Biochemist: This site on bacterial methionine–tRNA ligase mixes lysine, arginine and glutamate with polar amides and greasy leucine, isoleucine and methionine. How does a nanobody cover the nonpolar parts without stranding a charge?

The target sequence is: MINFDEFQRVNLRVVKIIEAERVEDSDKLVKLIVDLGNEKRQIVAGIGKKYEPNQLINKEIVIIANLEPREIMGLESQGMLLAAKNQNNQPVLIVPDEEVSPGEKIS

The starting nanobody is: EVQLQASGGGLVQPGGSLRLSCAASGIPFGKYDMSWYRQAPGKQREVVATIRSDGTTKYQDSVEGRFTISRDMAKNTVYLQMNSLKPEDTAVYFCNAESLYFEELDYWGQGTQVTVSS

Computed backbone of the complex, before any changes:
Amino acid sequence: MINFDEFQRVNLRVVKIIEAERVEDSDKLVKLIVDLGNEKRQIVAGIGKKYEPNQLINKEIVIIANLEPREIMGLESQGMLLAAKNQNNQPVLIVPDEEVSPGEKIS
Amino acid sequence: EVQLQASGGGLVQPGGSLRLSCAASGIPFGKYDMSWYRQAPGKQREVVATIRSDGTTKYQDSVEGRFTISRDMAKNTVYLQMNSLKPEDTAVYFCNAESLYFEELDYWGQGTQVTVSS
């Protein structure tokens, strides 16, 4: 169980995917450039077996924006997108119900 | 180094039972979802059972009630108890570890053959 102050430390944002490409030598990883409104970031994500890069362009998704950056197969990832898994253990992206401005805070 | 070692396969008659084991090293179970997959000849690999990092379980409809996934945190081992086995359960079974940090690559064990035949 966490309290509200603990939850408030998690910075969840809507972002817009502006670039997507597969990571070389991986069938799972996709490199994304996302728009947060006031900045752009690179996110590396394991959604490539479910989503083709062209399906991702202009899609709005949810990320945690204040996760420590990580290096994944030599690429920097500056956050992590949120996904659920379906019955086949495939990732299903979490998206806003309707379009919002890139970078909108989620609570 | 992450390693997954699957064992316990074999030949069994219809209605019989087997228990598969997957010993893991190099991963803490609290940060991974552990799954058993199977692949029959000429078919796609499919998820059979999952035990999530929080201990909740999920099963493919065709095995629910017959198979039970469990884990031993002290031994870092995942089990698949398979009861009431049927010929259609014949496949190579693989254990899989997928990080809650889904940007990471998942890990696969070597397969263990299960054959259900009279």

Structural biologist: We can follow that through mutations, each step judged against the baseline, the best design so far. Every structure, gain, loss and tie here is a computed estimate, not a measurement. Numbering runs sequentially along each chain, with no antibody scheme.

Biochemist: The first step is D33S/D106K. In the binder's CDR1, D33 forms a salt bridge with target K85, while D106 in CDR3 only grazes target K28.

Structural biologist: Predicted affinity decreases sharply, and no reliable pose emerges. Removing an acid from one lysine and putting a positive charge near another could both hurt, but their effects can't be separated. The starting design stays.

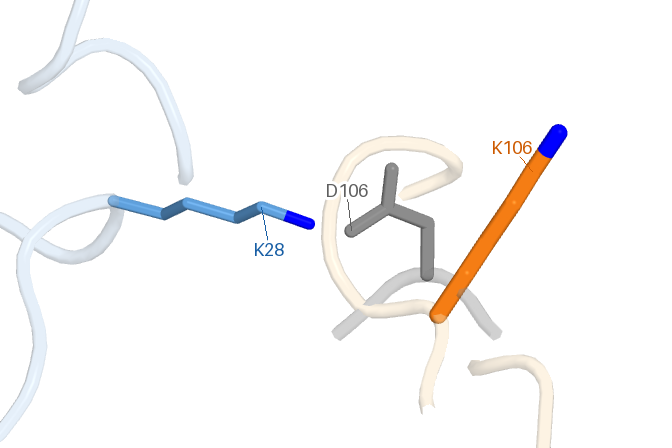
D106K near target K28, with the old side chain gray, the new one orange and target residues blue. Here and below, any dashes link polar atoms that lie close in one sampled model; some don't hold up in repeat predictions, and the text doesn't count them.

Biochemist: What about F102Y/L105F in CDR3? F102 brushes target K28, A45, G46 and M80, and L105 rests against target L29.

Structural biologist: The score is about level, so neither is kept. The pose shifts and Y102 meets target R70 and I72, but F105 has no lasting contact and binder E103 leaves I72. Gains and losses may cancel.

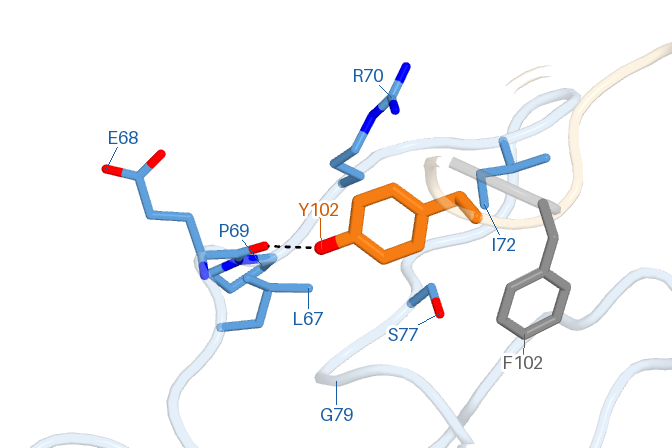
F102Y with target L67, R70 and I72 among the residues drawn, the old binder laid onto the new pose.

Biochemist: Next is T50S/E103P. T50 in CDR2 hydrogen-bonds to target N89, and E103 in CDR3 lies against target V44, A45, I72 and M80.

Structural biologist: This pair is superior by the score and becomes the baseline. S50 keeps the N89 bond. In a shifted pose, P103 contacts target L29, G46 and I72, and its backbone bonds to K28. Binder Y101 gains a backbone bond to target R70 but leaves M80, and binder E104 reaches target M73. Proline plausibly suits this nonpolar patch better than a carboxylate and stiffens the loop, though neither mutation is tested alone.

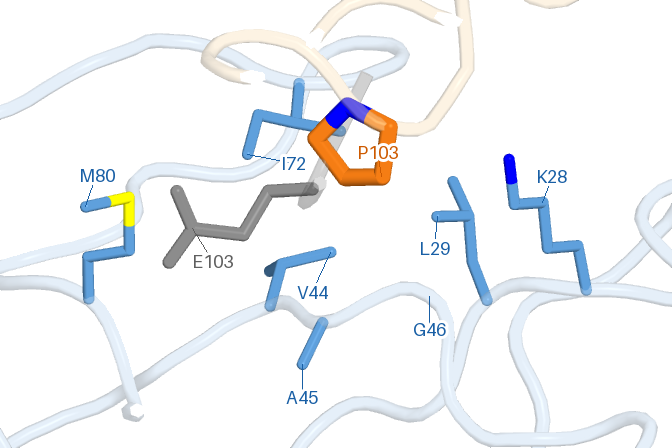
E103P amid target K28, L29, V44, A45, G46, I72 and M80.

Biochemist: And G30Y? That CDR1 glycine makes no consistent contact with the target.

Structural biologist: Predicted affinity is essentially unchanged. The tyrosine finds no partner either, so its bulk seems to add nothing, and glycine stays.

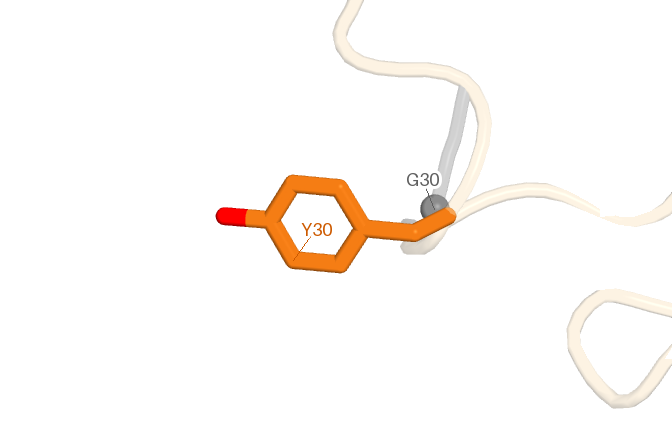
G30Y, with no target residue close enough to draw.

Biochemist: Take Y101F/D106N, both in CDR3. Y101 lies against target L67 and R70, with that backbone bond, and D106 now forms a salt bridge with target K28.

Structural biologist: The result is far inferior by the score, with no trustworthy pose, and is dropped. The shapes hardly change, so the missing hydroxyl, the missing charge or both may be responsible.

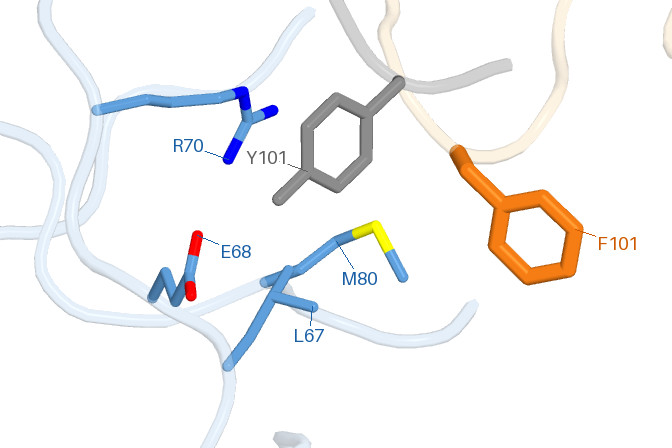
Y101F beside target L67, E68, R70 and M80.

Biochemist: How does S35G/K58M fare? S35 in CDR1 hydrogen-bonds to target N89, and K58 in CDR2 to the backbone of target K85.

Structural biologist: Predicted affinity decreases, so the baseline holds. G35 loses contact, M58 merely skims target K85, N86 and Q87, and binder S50 lets go of N89. Binder E98 picks up N89, and CDR3 gains contacts with target M80 and R70, but these apparently don't repay the loss of the polar side chains.

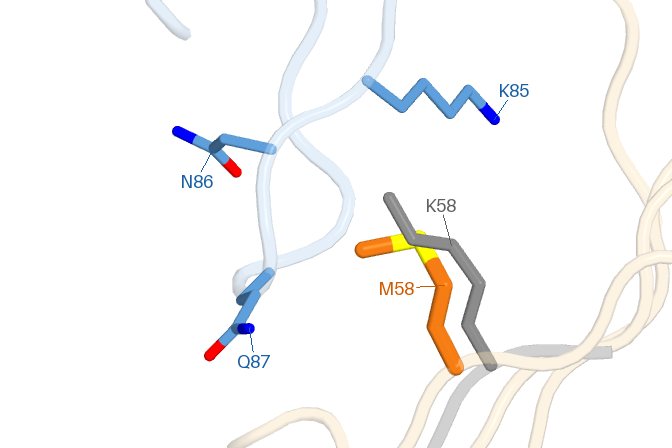
K58M next to target K85, N86 and Q87.

Biochemist: Then E98Q alone. This CDR3 glutamate forms salt bridges with both target K28 and K85.

Structural biologist: There is a large decrease in predicted affinity, and E98 stays. Glutamine manages only a hydrogen bond to K85. Binder P103 also loses target K28 and L29, and although binder E104 gains L29 and a salt bridge to target R70, that doesn't compensate. Since glutamine is nearly the same size, I infer that the charge between the lysines anchors the loop.

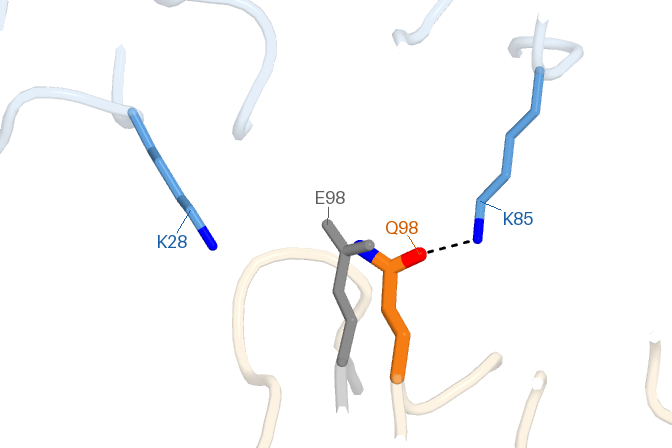
E98Q with target K28 and K85.

Biochemist: What of Y32F, at a CDR1 position with no persistent target contact?

Structural biologist: By the score it is superior, and it is carried forward. F32 doesn't engage the target either, though binder Y101 regains target M80. An indirect effect on loop packing is possible, but the contacts don't really explain the gain.

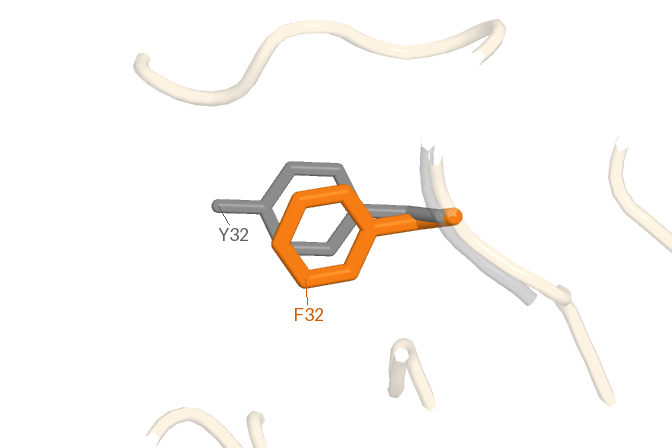
Y32F, with no target residue within drawing range.

Biochemist: Now T57I/F102R. T57 in CDR2 has no regular partner on the target, and F102 just brushes target R70.

Structural biologist: Predicted affinity increases, and both join the baseline. I57 remains out of contact, while R102 hydrogen-bonds to the backbone of target E71. Binder P103 and D106 firm up their contacts with target G46 and K28 respectively, while the S50 bond to target N89 and the Y101 contact with target M80 fade. Arginine's long reach and hydrogen-bond donors may suit that strand, but I57 could contribute too.

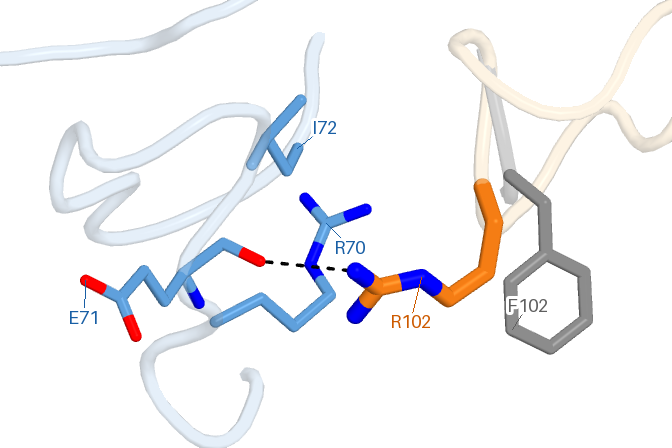
F102R alongside target R70, E71 and I72.

Biochemist: Suppose Y101F is made by itself. The tyrosine still contacts target L67 and R70 and keeps its backbone bond to R70.

Structural biologist: That is inferior by the score, so tyrosine is retained. Phenylalanine makes the same contacts. The hydroxyl appears to matter, though these interactions don't show why.

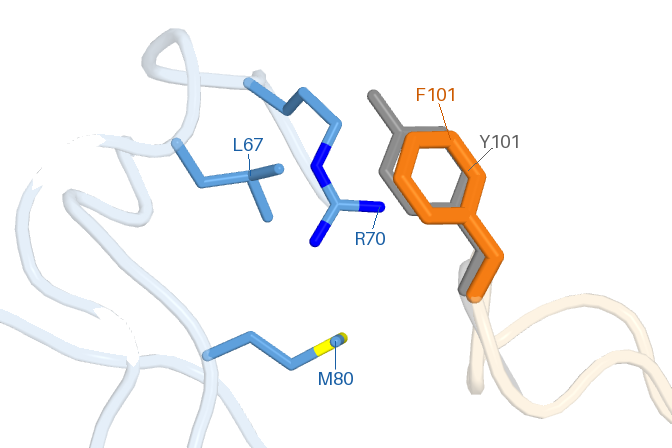
Y101F with target L67, R70 and M80.

Biochemist: And F29I/G30Y? Neither of these binder CDR1 residues holds on to the target.

Structural biologist: Predicted affinity hardly moves, and the baseline stands. Both replacements stay clear of the target, which suggests this stretch lies outside the interface.

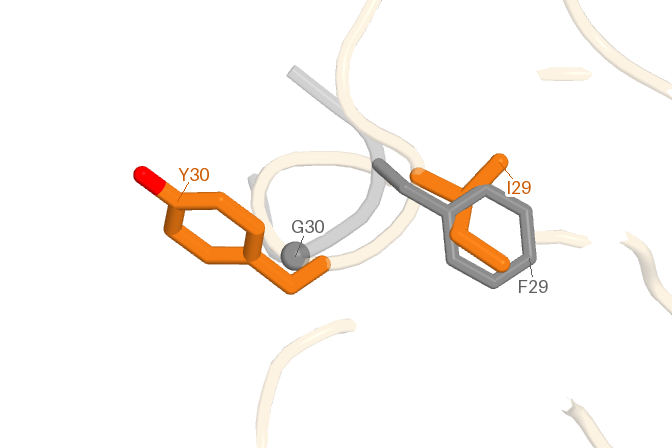
F29I/G30Y, with no target residue near enough to appear.

Biochemist: Consider P103L/D106S. P103 sits against target L29, G46 and I72 and bonds to K28 through its backbone, while D106 pairs with that lysine's charge.

Structural biologist: Predicted affinity decreases steeply, and the pair is discarded. L103 keeps the backbone bond but none of the packing, S106 scarcely reaches K28, and binder Y101 loses target L67 and R70. Greasiness alone may not replace proline's shape, although the lost salt bridge clouds that reading.

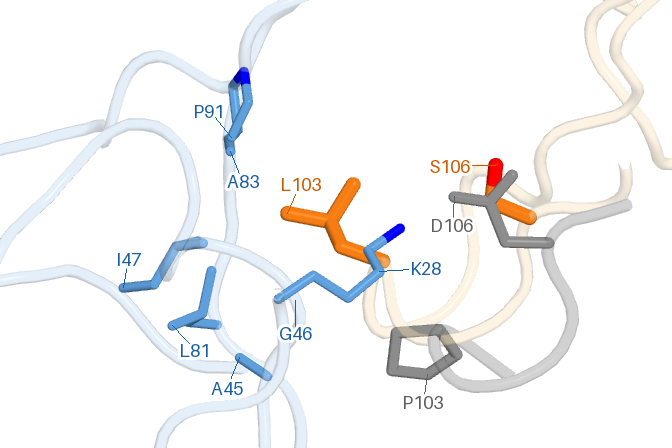
P103L/D106S with target K28, A45 and G46 among the surrounding residues.

Biochemist: What happens with R52Q/D106F? R52 in CDR2 leans against target K85, and D106 has its salt bridge to target K28.

Structural biologist: The design comes out inferior by the score and isn't kept. Q52 drops out of contact, F106 lies against K28, and binder P103 loses target G46. A ring can cover a lysine's hydrocarbon stem but can't balance its charge, which may account for some of the loss, as may the shorter side chain at 52.

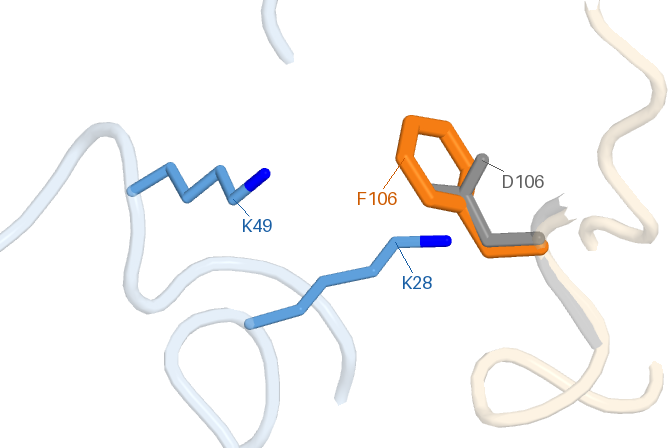
D106F near target K28 and K49.

Biochemist: How about Y101V, replacing the tyrosine that spans target L67 and R70?

Structural biologist: Predicted affinity decreases, so Y101 remains. Valine touches target M80 instead, and the backbone bond to R70 disappears. Binder R102 ends up near the like charge of R70, and binder E104 leaves target M73. Taken with the phenylalanine result, this suggests that both the ring's reach and its hydroxyl count.

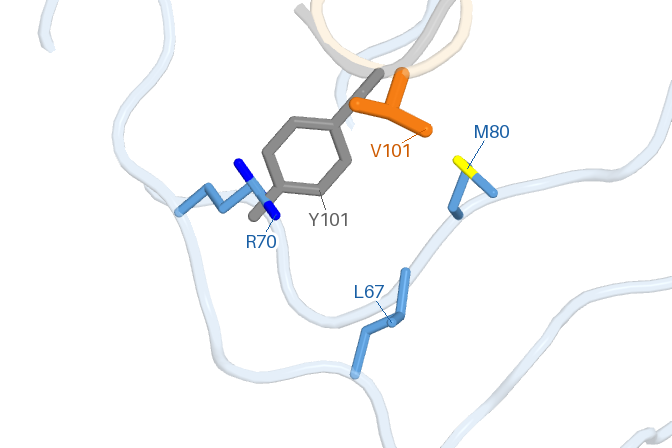
Y101V among target L67, R70 and M80.

Biochemist: R102D reverses a charge, at the residue bonded to the backbone of target E71.

Structural biologist: It is inferior by a wide margin in the score, and arginine stays. D102 only skims target R70 and I72, and binder Y101 loses target L67. Aspartate can't donate that hydrogen bond and may be repelled by E71. Phenylalanine and tyrosine are tolerated here in earlier designs, so a short acid may be a particularly poor fit.

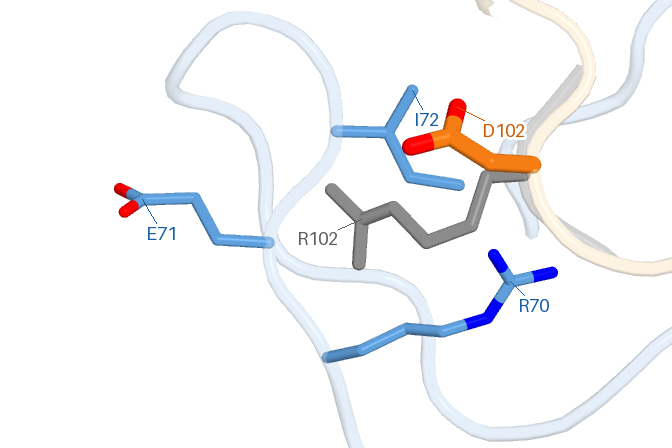
R102D by target R70, E71 and I72.

Biochemist: Then S50N/D106N. S50 now only grazes target N89, and D106 is still paired with target K28.

Structural biologist: A decrease in predicted affinity leaves the baseline in place. N50 is no better engaged, and N106 hardly meets K28. Binder D33 also loses target K85, S35 loses N89 and P103 loses G46. Neutralizing position 106 is a plausible cause, but N50 might also disturb its neighbours.

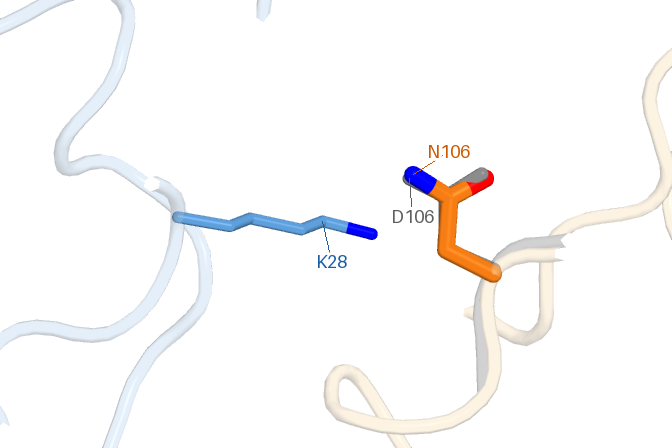
D106N next to target K28.

Biochemist: And R102I/P103Y? R102 holds the backbone of target E71, and P103 fits against target L29, G46 and I72 while bonding to K28.

Structural biologist: Predicted affinity decreases greatly, no dependable pose is found, and neither mutation is kept. Isoleucine has no side-chain donor, and tyrosine may be too bulky for proline's niche, but the blame can't be divided.

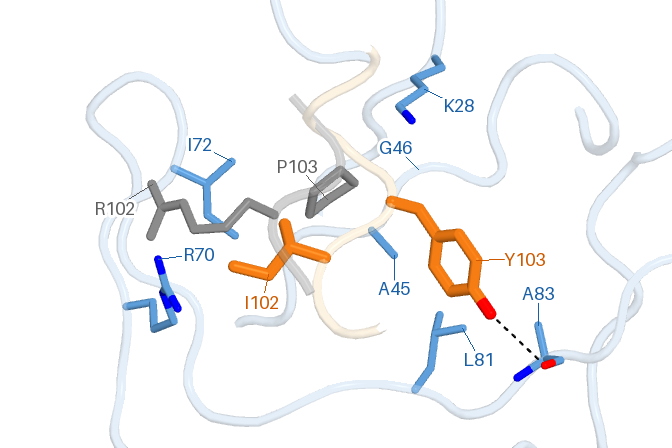
R102I/P103Y with target K28, G46, R70 and I72 among the residues drawn.

Biochemist: Which design is best overall?

Structural biologist: The one carrying Y32F/T50S/T57I/F102R/E103P. It is far superior to the start by the score, and its modelled interface is confident.

Its sequence is: EVQLQASGGGLVQPGGSLRLSCAASGIPFGKFDMSWYRQAPGKQREVVASIRSDGTIKYQDSVEGRFTISRDMAKNTVYLQMNSLKPEDTAVYFCNAESLYRPELDYWGQGTQVTVSS

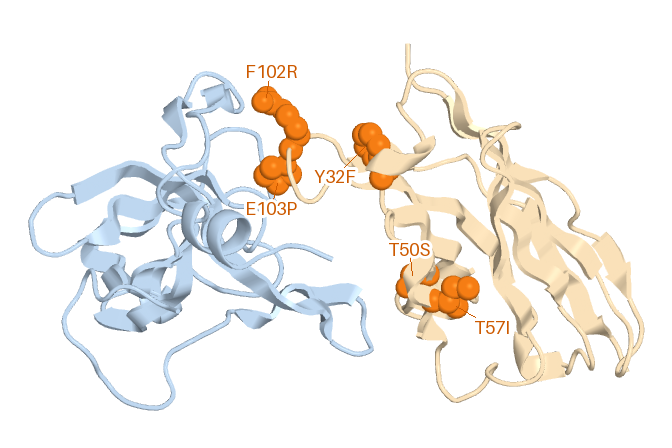
The final complex, with the target pale blue, the binder pale orange and side chains that differ from the start as orange spheres.

Biochemist: So what does this target want from a binder?

Structural biologist: The predictions favor acids facing its lysines. Binder E98, bridging target K28 and K85, has the clearest support. Binder D33 pairs with K85 and D106 with K28. Every design replacing either is inferior by the score, though always with a second mutation present.

Along CDR3, they favor tyrosine at 101 against target L67 and R70, a long donor such as arginine at 102 for the E71 backbone, and compact proline at 103 against L29, G46 and I72, with binder E104 lying on target I72 and M73. Elsewhere, binder S35 and framework Y37 hydrogen-bond to target N89, framework V47 covers N88 and N89, and binder R52 rests on target K85. Phenylalanine at binder position 32 is favored without any direct contact.

They argue against neutralizing those acids, trimming Y101 or putting aspartate at 102 and, less directly, against bulkier residues at 103. The changes at binder positions 29 and 30 bring no predicted benefit.